# Recognition of an archaeal SCP2 domain by a helical minibinder

The target was an SCP2 domain-containing protein from a Hadesarchaea archaeon. Its largely helical site presented hydrophobic side chains interspersed with lysines and acidic residues.

Target sequence: MKEFLKAVPDLLSKMVEKMETLNLASFVREVPQASSKFLDVLWEGLGVLAEEDPEIRKKMEEMGALIVNFKATDSPMVGHFKVSGGQLSGGGKGVMTADLTVFASTADLVGLLTGKVDPIWGALTGRYKVEGKVADAMRLAPLMKLLPKLLVKRGGSEGKVL

Starting 87-residue minibinder: MEELKRELEEIRQEVLRLKSPGDKLGEKLLDFIEDVREAIEKIIEEEPDPEKAEERVRDVVEIARLALQLYEYIKRIRRAEEEEASQ

Folding the sequences together gives this model.
């Protein structure tokens, strides 16, 4: 079942590198409806990766339900992601049922996803802002720490080695 | 520039090869690729510097390639799951 994931060890790290180096803010400004469609593809892919990782799925199950909107401060990029029943989903539109809304630059939103922006230090240093109930916001940082693991863990030996 | 337009067409053709009938994600990706094609035309019309125009076009084509790579990855995982379920 998962031999393909193991047999393509660099795909995810190449994706992370491209996401971090591309000028996504400029792209979203030029073609705003395209950013919604791109985010739909992205979050469906992340949902598949989360379903295929039992450790991450278990941690997401333990978190309960949380729906998070995100909005870039420097481009029209808007979207959401949702954890429910250990499943991850999302898309390129905000939802009215969101528990939280995250505001950051386009680059910082990407950095939160890829792990370049630590969710605790990012909040403390003002890299992003969160609106919503405090109890829900307290669950955001542990959840945000799981997202980069989807991209690194599948891509081989990258990450924690010094 | 002609090479970048050819690359986008190759990306579109690969989505068509991978897409199944009724595959909503594939349909959305084709719509996204059309948006990228329109963006390329807009960049060429609005950017007077041909080197800057090419750089901007390259950026949008690379985003399309990223989307294709992710879609291809999804399709391979789902195909593998279908094969195991039929055992």
């Amino acid at each position: 079942m998962k031999e393909f994931l193991k047999a393509v060890p660099d795909l995810l790290s190449k994706m992370v590198e491209k996401m971090e180096t591309l000028n996504l803010a400029s792209f979203v400004r030029e073609v705003p409806q395209a950013s919604s469609k791109f985010l739909d593809v992205l979050w469906e892919g992340l949902g598949v990766l989360a379903e295929e990782d039992p450790e991450i799925r278990k941690k997401m199950e333990e978190m309960g339900a949380l729906i998070v909107n995100f909005k870039a401060t420097d481009s029209p990029m808007v979207g959401h992601f949702k954890v429910s029943g250990g499943q991850l989903s999302g898309g390129g539109k905000g939802v009215m049922t969101a528990d939280l809304t995250v505001f950051a630059s386009t680059a910082d939103l990407v950095g939160l996803l890829t792990g370049k922006v630590d969710p605790i230090w990012g909040a403390l240093t003002g890299r992003y802002k969160v609106e919503g109930k405090v109890a829900d916001a307290m669950r955001l940082a542990p959840l945000m720490k799981l997202l980069p693991k989807l991209l690194v863990k599948r891509g081989g030996s990258e990450g924690k080695v010094l | 520039m002609e090479e970048l337009k050819r690359e986008l067409e190759e990306i579109r053709q690969e989505v068509l090869r991978l897409k199944s009938p009724g595959d909503k994600l594939g349909e959305k990706l084709l719509d996204f690729i059309e948006d990228v094609r329109e963006a390329i035309e807009k960049i060429i019309e609005e950017e007077p510097d041909p080197e800057k125009a090419e750089e901007r076009v390259r950026d949008v084509v690379e985003i399309a390639r990223l989307a294709l790579q992710l879609y291809e990855y999804i399709k391979r995982i789902r195909r593998a799951e279908e094969e195991e379920a039929s055992q």

All structures and binding outcomes here came from computation, not measurement. The binder engaged the site through its second and third helices. Each trial mutated the best binder so far, the parent sequence, and was compared with it.

## Trial 1: Leu25Tyr and Leu70Lys

Leu25Tyr with Leu70Lys gave a far poorer predicted binder. Leu25, in helix 2, had rested on target Val41 and Glu44, and Leu70, in helix 3, on target Met15, Val41, Leu42 and Gly45. No reliable complex emerged. Burying lysine's charge was a plausible cause, although neither mutation was tested alone.

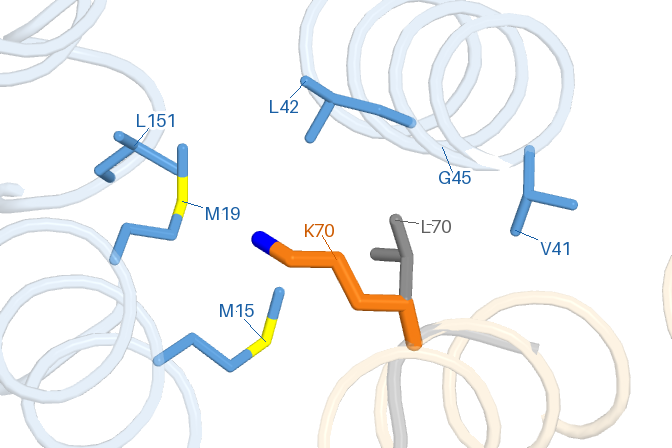
Leu70Lys laid onto the parent's pose near Met15, Val41 and Leu42, with the old side chain gray, the new orange and target residues blue. Only one of the repeated predictions is pictured each time, with dashes for its possible hydrogen bonds; the text follows the consensus of the predictions, so the two can differ.

## Trial 2: Arg78Glu

Arg78Glu was predicted to impair binding. The helix 3 arginine had formed a salt bridge with target Glu44, whereas glutamate found no stable partner. The acidic neighbor apparently favored a positive charge.

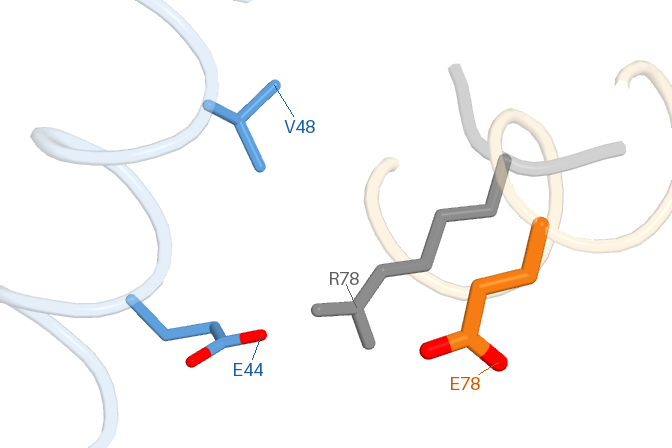
Arg78Glu with target Glu44 and Val48.

## Trial 3: Ala67Tyr

Ala67Tyr was predicted to be severely deleterious. The alanine's methyl group, in helix 3, had lain against target Phe38. With tyrosine the binder could not be placed confidently, suggesting too little room for a ring.

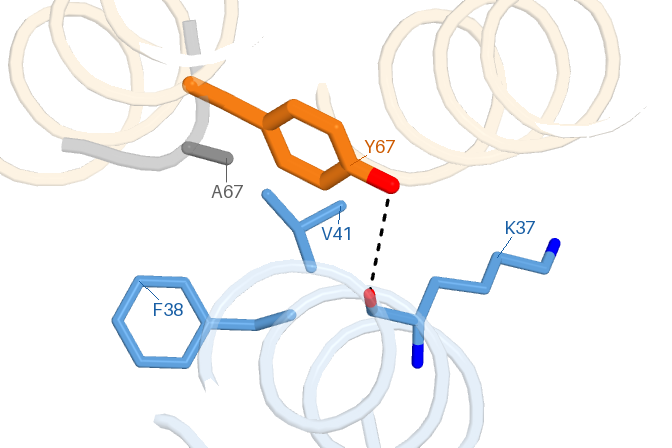
Ala67Tyr with target Lys37, Phe38 and Val41.

## Trial 4: Leu25Asn, Lys28Arg, Phe32Tyr and Ala39Val

Together, Leu25Asn, Lys28Arg, Phe32Tyr and Ala39Val gave a much poorer predicted binder. Along helix 2, Leu25 had covered target Val41, Lys28 had paired with Asp40, Phe32 had met Phe27 and Phe38, and Ala39 had touched Val31. The variant's orientation was uncertain. Added polarity at 25 and 32 may have contributed, but the effects were inseparable.

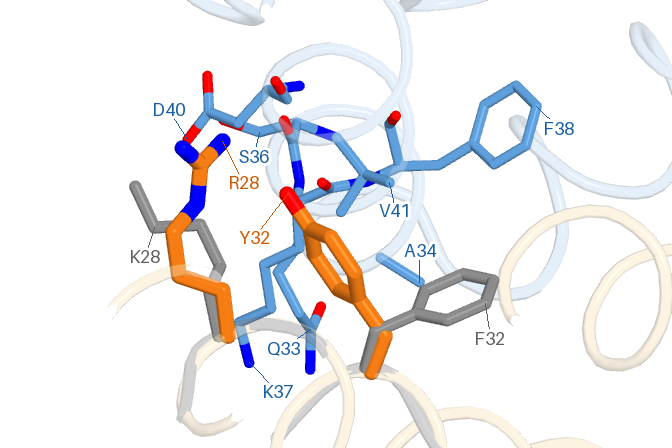
Phe32Tyr and Lys28Arg laid onto the parent's pose near target Lys37, Phe38 and Asp40.

## Trial 5: Leu25Gln

The Leu25Gln variant was expected to be a weaker binder. Glutamine still reached target Val41 and Glu44, but its polar amide probably suited the valine less well than leucine's hydrocarbon had.

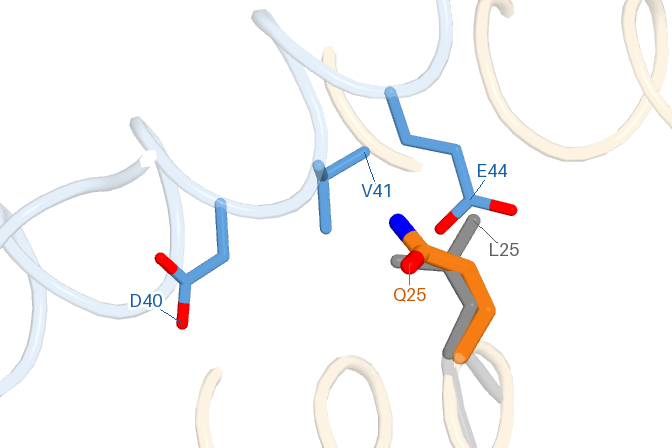
Leu25Gln with target Val41 and Glu44.

## Trial 6: Phe32Leu

Phe32Leu was predicted to improve binding. Leucine retained target Ala34, Lys37 and Phe38 but no longer reached Phe27, and binder Tyr73 lost target Leu11. These losses did not explain the gain; perhaps the smaller side chain fitted more easily. The variant became the parent sequence.

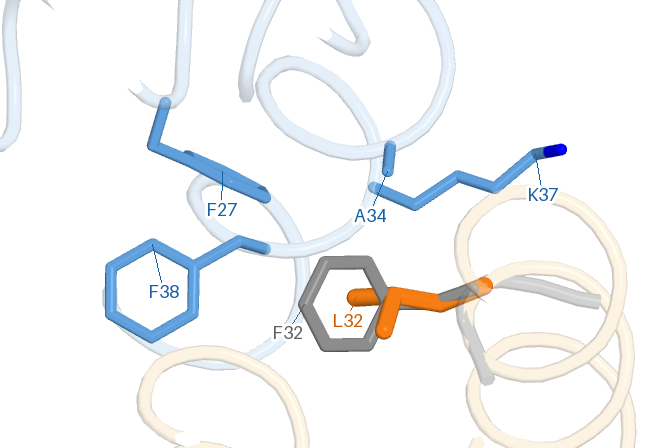
Phe32Leu with target Phe27, Ala34, Lys37 and Phe38.

## Trial 7: Tyr73Phe and Glu81Arg

Combining Tyr73Phe and Glu81Arg in helix 3 produced a better predicted binder. Without the hydroxyl, residue 73 added target Phe4 and Leu12 to its contacts with Val8 and Leu49. Glu81 had faced the like charge of target Glu52, whereas arginine formed salt bridges with Glu51 and Glu52. Either could have helped, and both were carried forward.

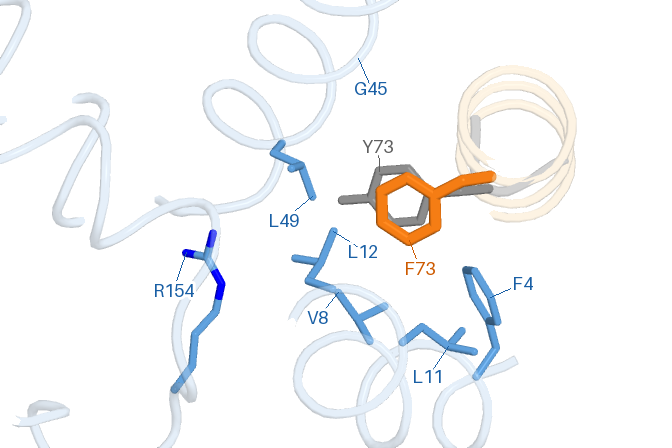
Tyr73Phe with target Phe4, Val8, Leu12 and Leu49.

## Trial 8: Ile77Val

Ile77Val was predicted to be neutral. This helix 3 position still met target Phe4, Val48 and Glu52, so the extra carbon seemed dispensable. The parent sequence kept isoleucine.

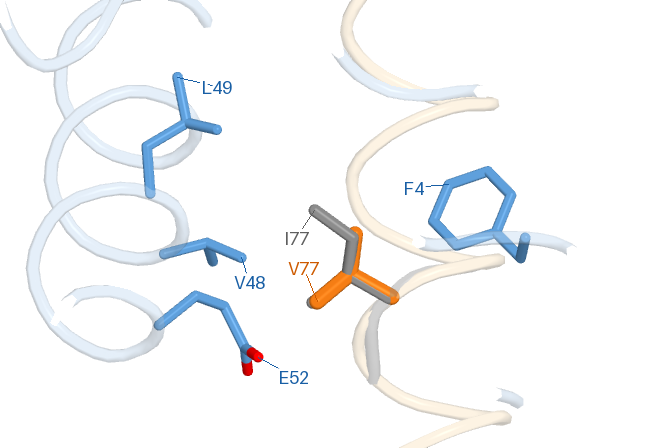
Ile77Val with target Phe4, Val48 and Glu52.

## Trial 9: Ile63Phe

With Ile63Phe, the design was expected to be a stronger binder. The helix 3 isoleucine had contacted target Leu22, Phe27 and Phe38, and the ring extended to Asn23 and Leu24 as well. It probably filled this partly aromatic recess better, and was retained.

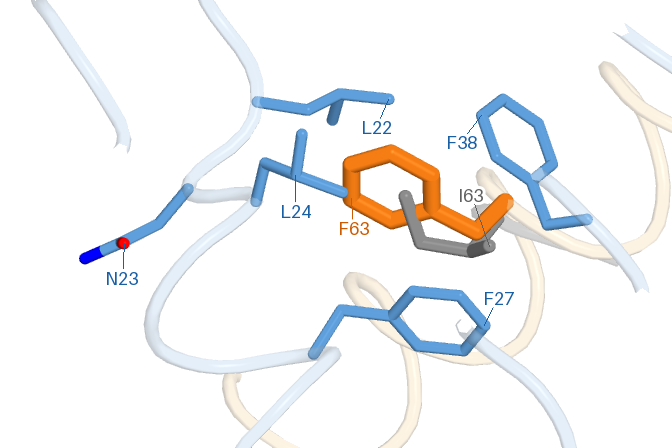
Ile63Phe with target Leu22, Asn23, Leu24, Phe27 and Phe38.

## Trial 10: Ala67Phe

Ala67Phe was predicted to impair binding greatly. The ring reached target Phe27 as well as Phe38, but binder Leu66 and Leu70 both lost Phe38. Since phenylalanine fared badly without tyrosine's hydroxyl, bulk was the likely shared problem.

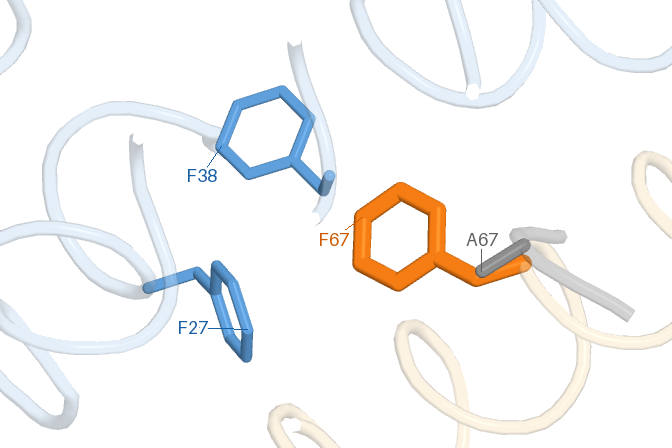
Ala67Phe with target Phe27 and Phe38.

## Trial 11: Lys28Glu

Lys28Glu left predicted binding essentially unchanged. The salt bridge with target Asp40 gave way to neighboring like charges, and contact with target Lys37 disappeared. The pairing apparently contributed little, perhaps because water screened it. Lysine stayed.

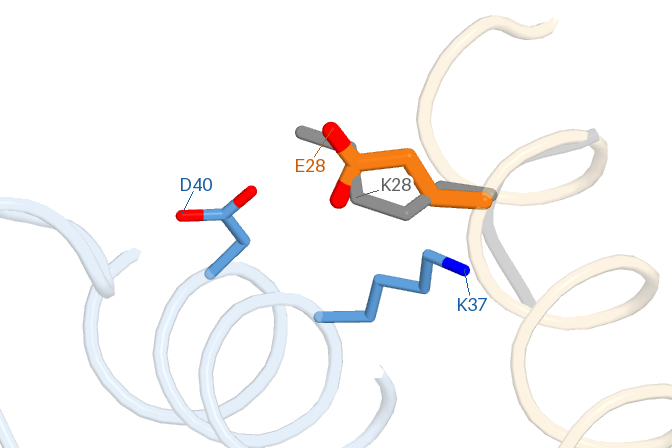
Lys28Glu with target Lys37 and Asp40.

## Trial 12: Lys28Arg, Ala39His, Ala80Phe and Glu83Ser

The combination of Lys28Arg, Ala39His, Ala80Phe and Glu83Ser was predicted to be neutral. Arginine preserved the bridge to target Asp40, and histidine kept Val31 while hydrogen-bonding to Glu30. Late in helix 3, previously unengaged position 80 reached target Met1 and Leu5, while 83 remained free. Binder Ile43 and Val60 lost target Glu30, possibly offsetting these gains. None of the mutations was kept.

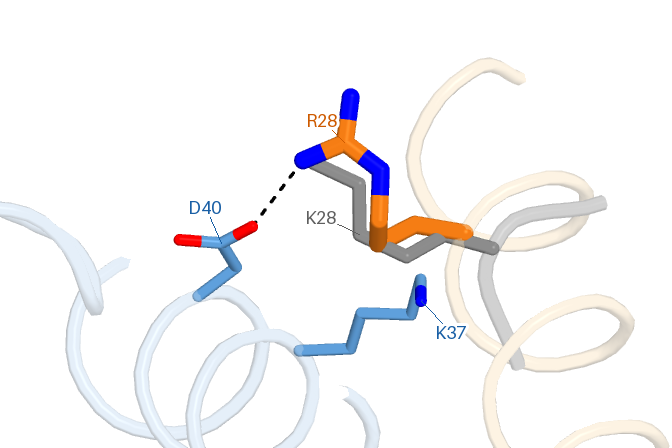
Lys28Arg with target Lys37 and Asp40.

## Trial 13: Leu32Lys and Phe63Leu

Leu32Lys with Phe63Leu was predicted to be strongly deleterious, and the binder shifted. Lysine lost target Ala34 and lay against Lys37 and Phe38, an unpromising setting for positive charge. Residue 63 left target Asn23, Leu24 and Phe27, moving toward Met15 and Met19. New salt bridges elsewhere evidently did not compensate, and either mutation could have been responsible.

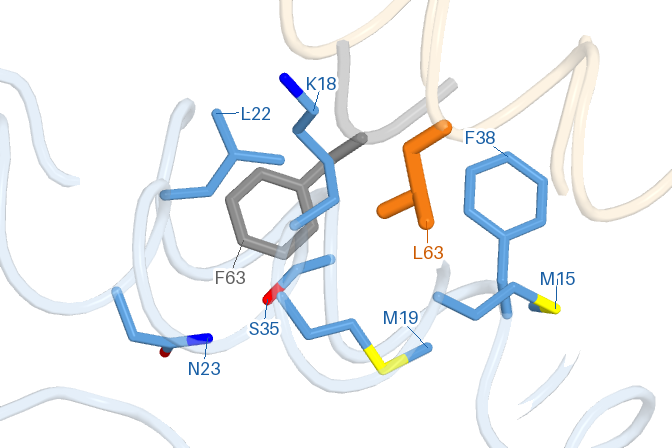
Phe63Leu with target Met15, Met19, Leu22 and Phe38.

## Trial 14: Ala67Met

Ala67Met yielded a far poorer predicted binder. Methionine added target Val41 to alanine's Phe38 contact, but binder Leu66 lost Phe38 and Phe63 lost Asn23. Even a flexible side chain seemed too large here.

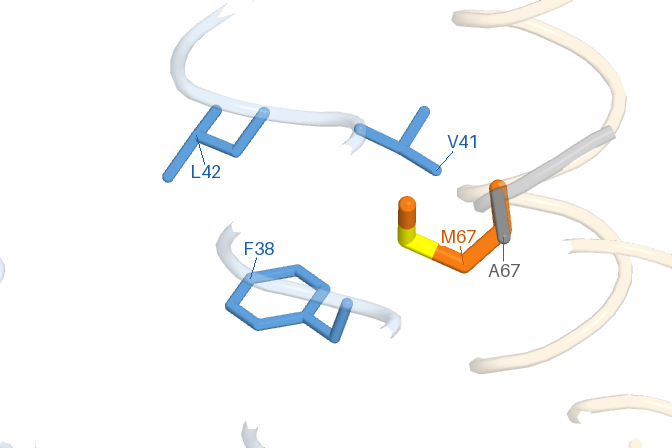
Ala67Met with target Phe38 and Val41.

## Trial 15: Leu25Ile, Glu62Asp, Leu70Ile and Phe73Val

Leu25Ile, Glu62Asp, Leu70Ile and Phe73Val were jointly predicted to be beneficial. Both isoleucines preserved the leucines' contacts. In helix 3, the shorter Asp62 kept target Leu22 but lost the salt bridge to Lys18. Val73 kept target Leu49 and exchanged Phe4 and Val8 for Leu11, while binder Glu72 and Arg76 gained Leu11 and Ala7, respectively. The smaller residue may have let the helix settle closer, but no mutation was isolated. All were carried forward.

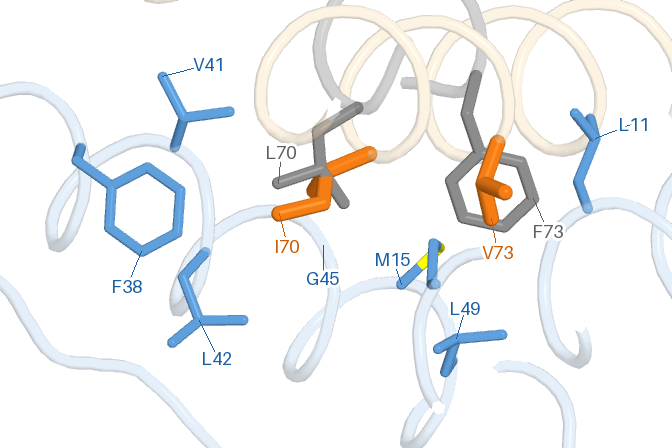
Leu70Ile and Phe73Val with target Leu11, Met15, Phe38, Leu42 and Leu49.

## Trial 16: Leu66Ile

Leu66Ile made no appreciable difference to predicted binding. This helix 3 residue lost target Met15 but kept Lys18, Met19 and Phe38, suggesting that either isomer covered the patch adequately. Leucine was retained.

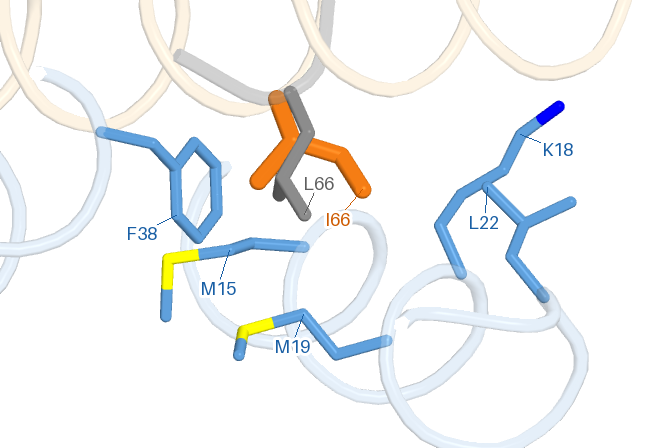
Leu66Ile with target Met15, Lys18, Met19 and Phe38.

## Trial 17: Ile70Tyr and Arg79Ile

The Ile70Tyr and Arg79Ile variant was expected to be a weaker binder. Tyrosine hydrogen-bonded to the target backbone at Leu42 and Leu46 but lost Phe38, as did binder Leu66. Residue 79, late in helix 3, exchanged target Phe4 for Met1. Disturbed packing may have outweighed the hydrogen bonds, though neither mutation was tested separately. Both were discarded.

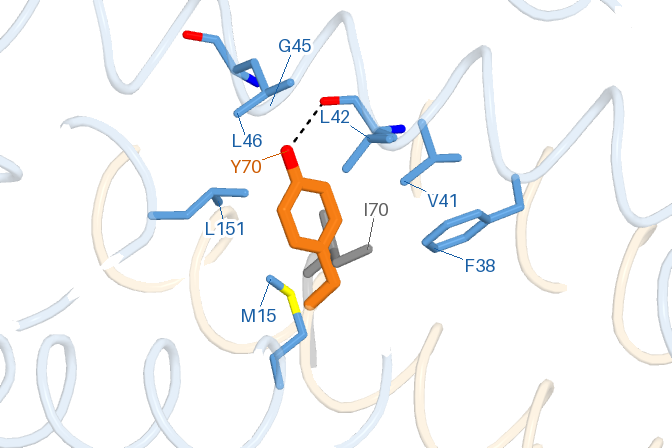
Ile70Tyr with target Met15, Phe38, Leu42 and Leu46.

## The resulting design

The best design came from trial 15 and was a far better predicted binder than the start, with a confidently modelled interface. It carried Leu25Ile, Phe32Leu, Glu62Asp, Ile63Phe, Leu70Ile, Tyr73Val and Glu81Arg.

Final sequence: MEELKRELEEIRQEVLRLKSPGDKIGEKLLDLIEDVREAIEKIIEEEPDPEKAEERVRDVVDFARLALQIYEVIKRIRRAREEEASQ

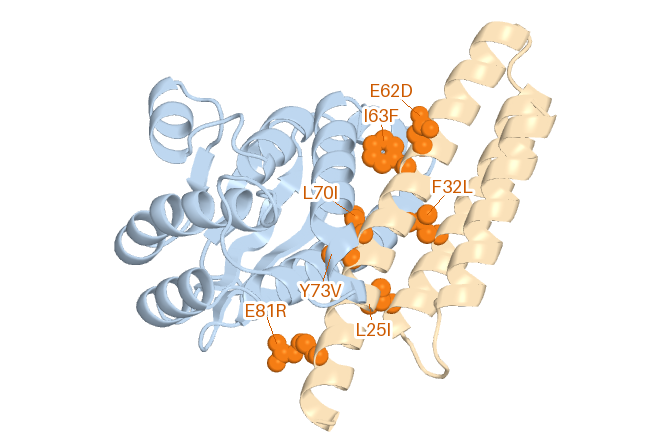
The final complex, with the target pale blue, the binder pale orange and the changed side chains as orange spheres.

## What the target asked of a binder

The predictions favored close hydrophobic packing around target Phe38, supplied by binder positions 32, 63, 66, 67 and 70. Leucine outperformed phenylalanine at 32, phenylalanine outperformed isoleucine at 63, and either leucine or isoleucine served at 66. Position 67 favored alanine, with every larger replacement strongly disfavored.

The favored designs also had leucine or isoleucine at 25 and 70, valine at 73 in the best combination, and isoleucine or valine at 77. Among charges, they paired Arg78 with target Glu44 and Arg81 with target Glu52, although the latter was never tested alone. The charge at 28 mattered little.

The predictions argued against bulk at 67, glutamine at 25 and glutamate at 78. Less certainly, because these came with other mutations, they disfavored lysine or tyrosine at 32 and 70.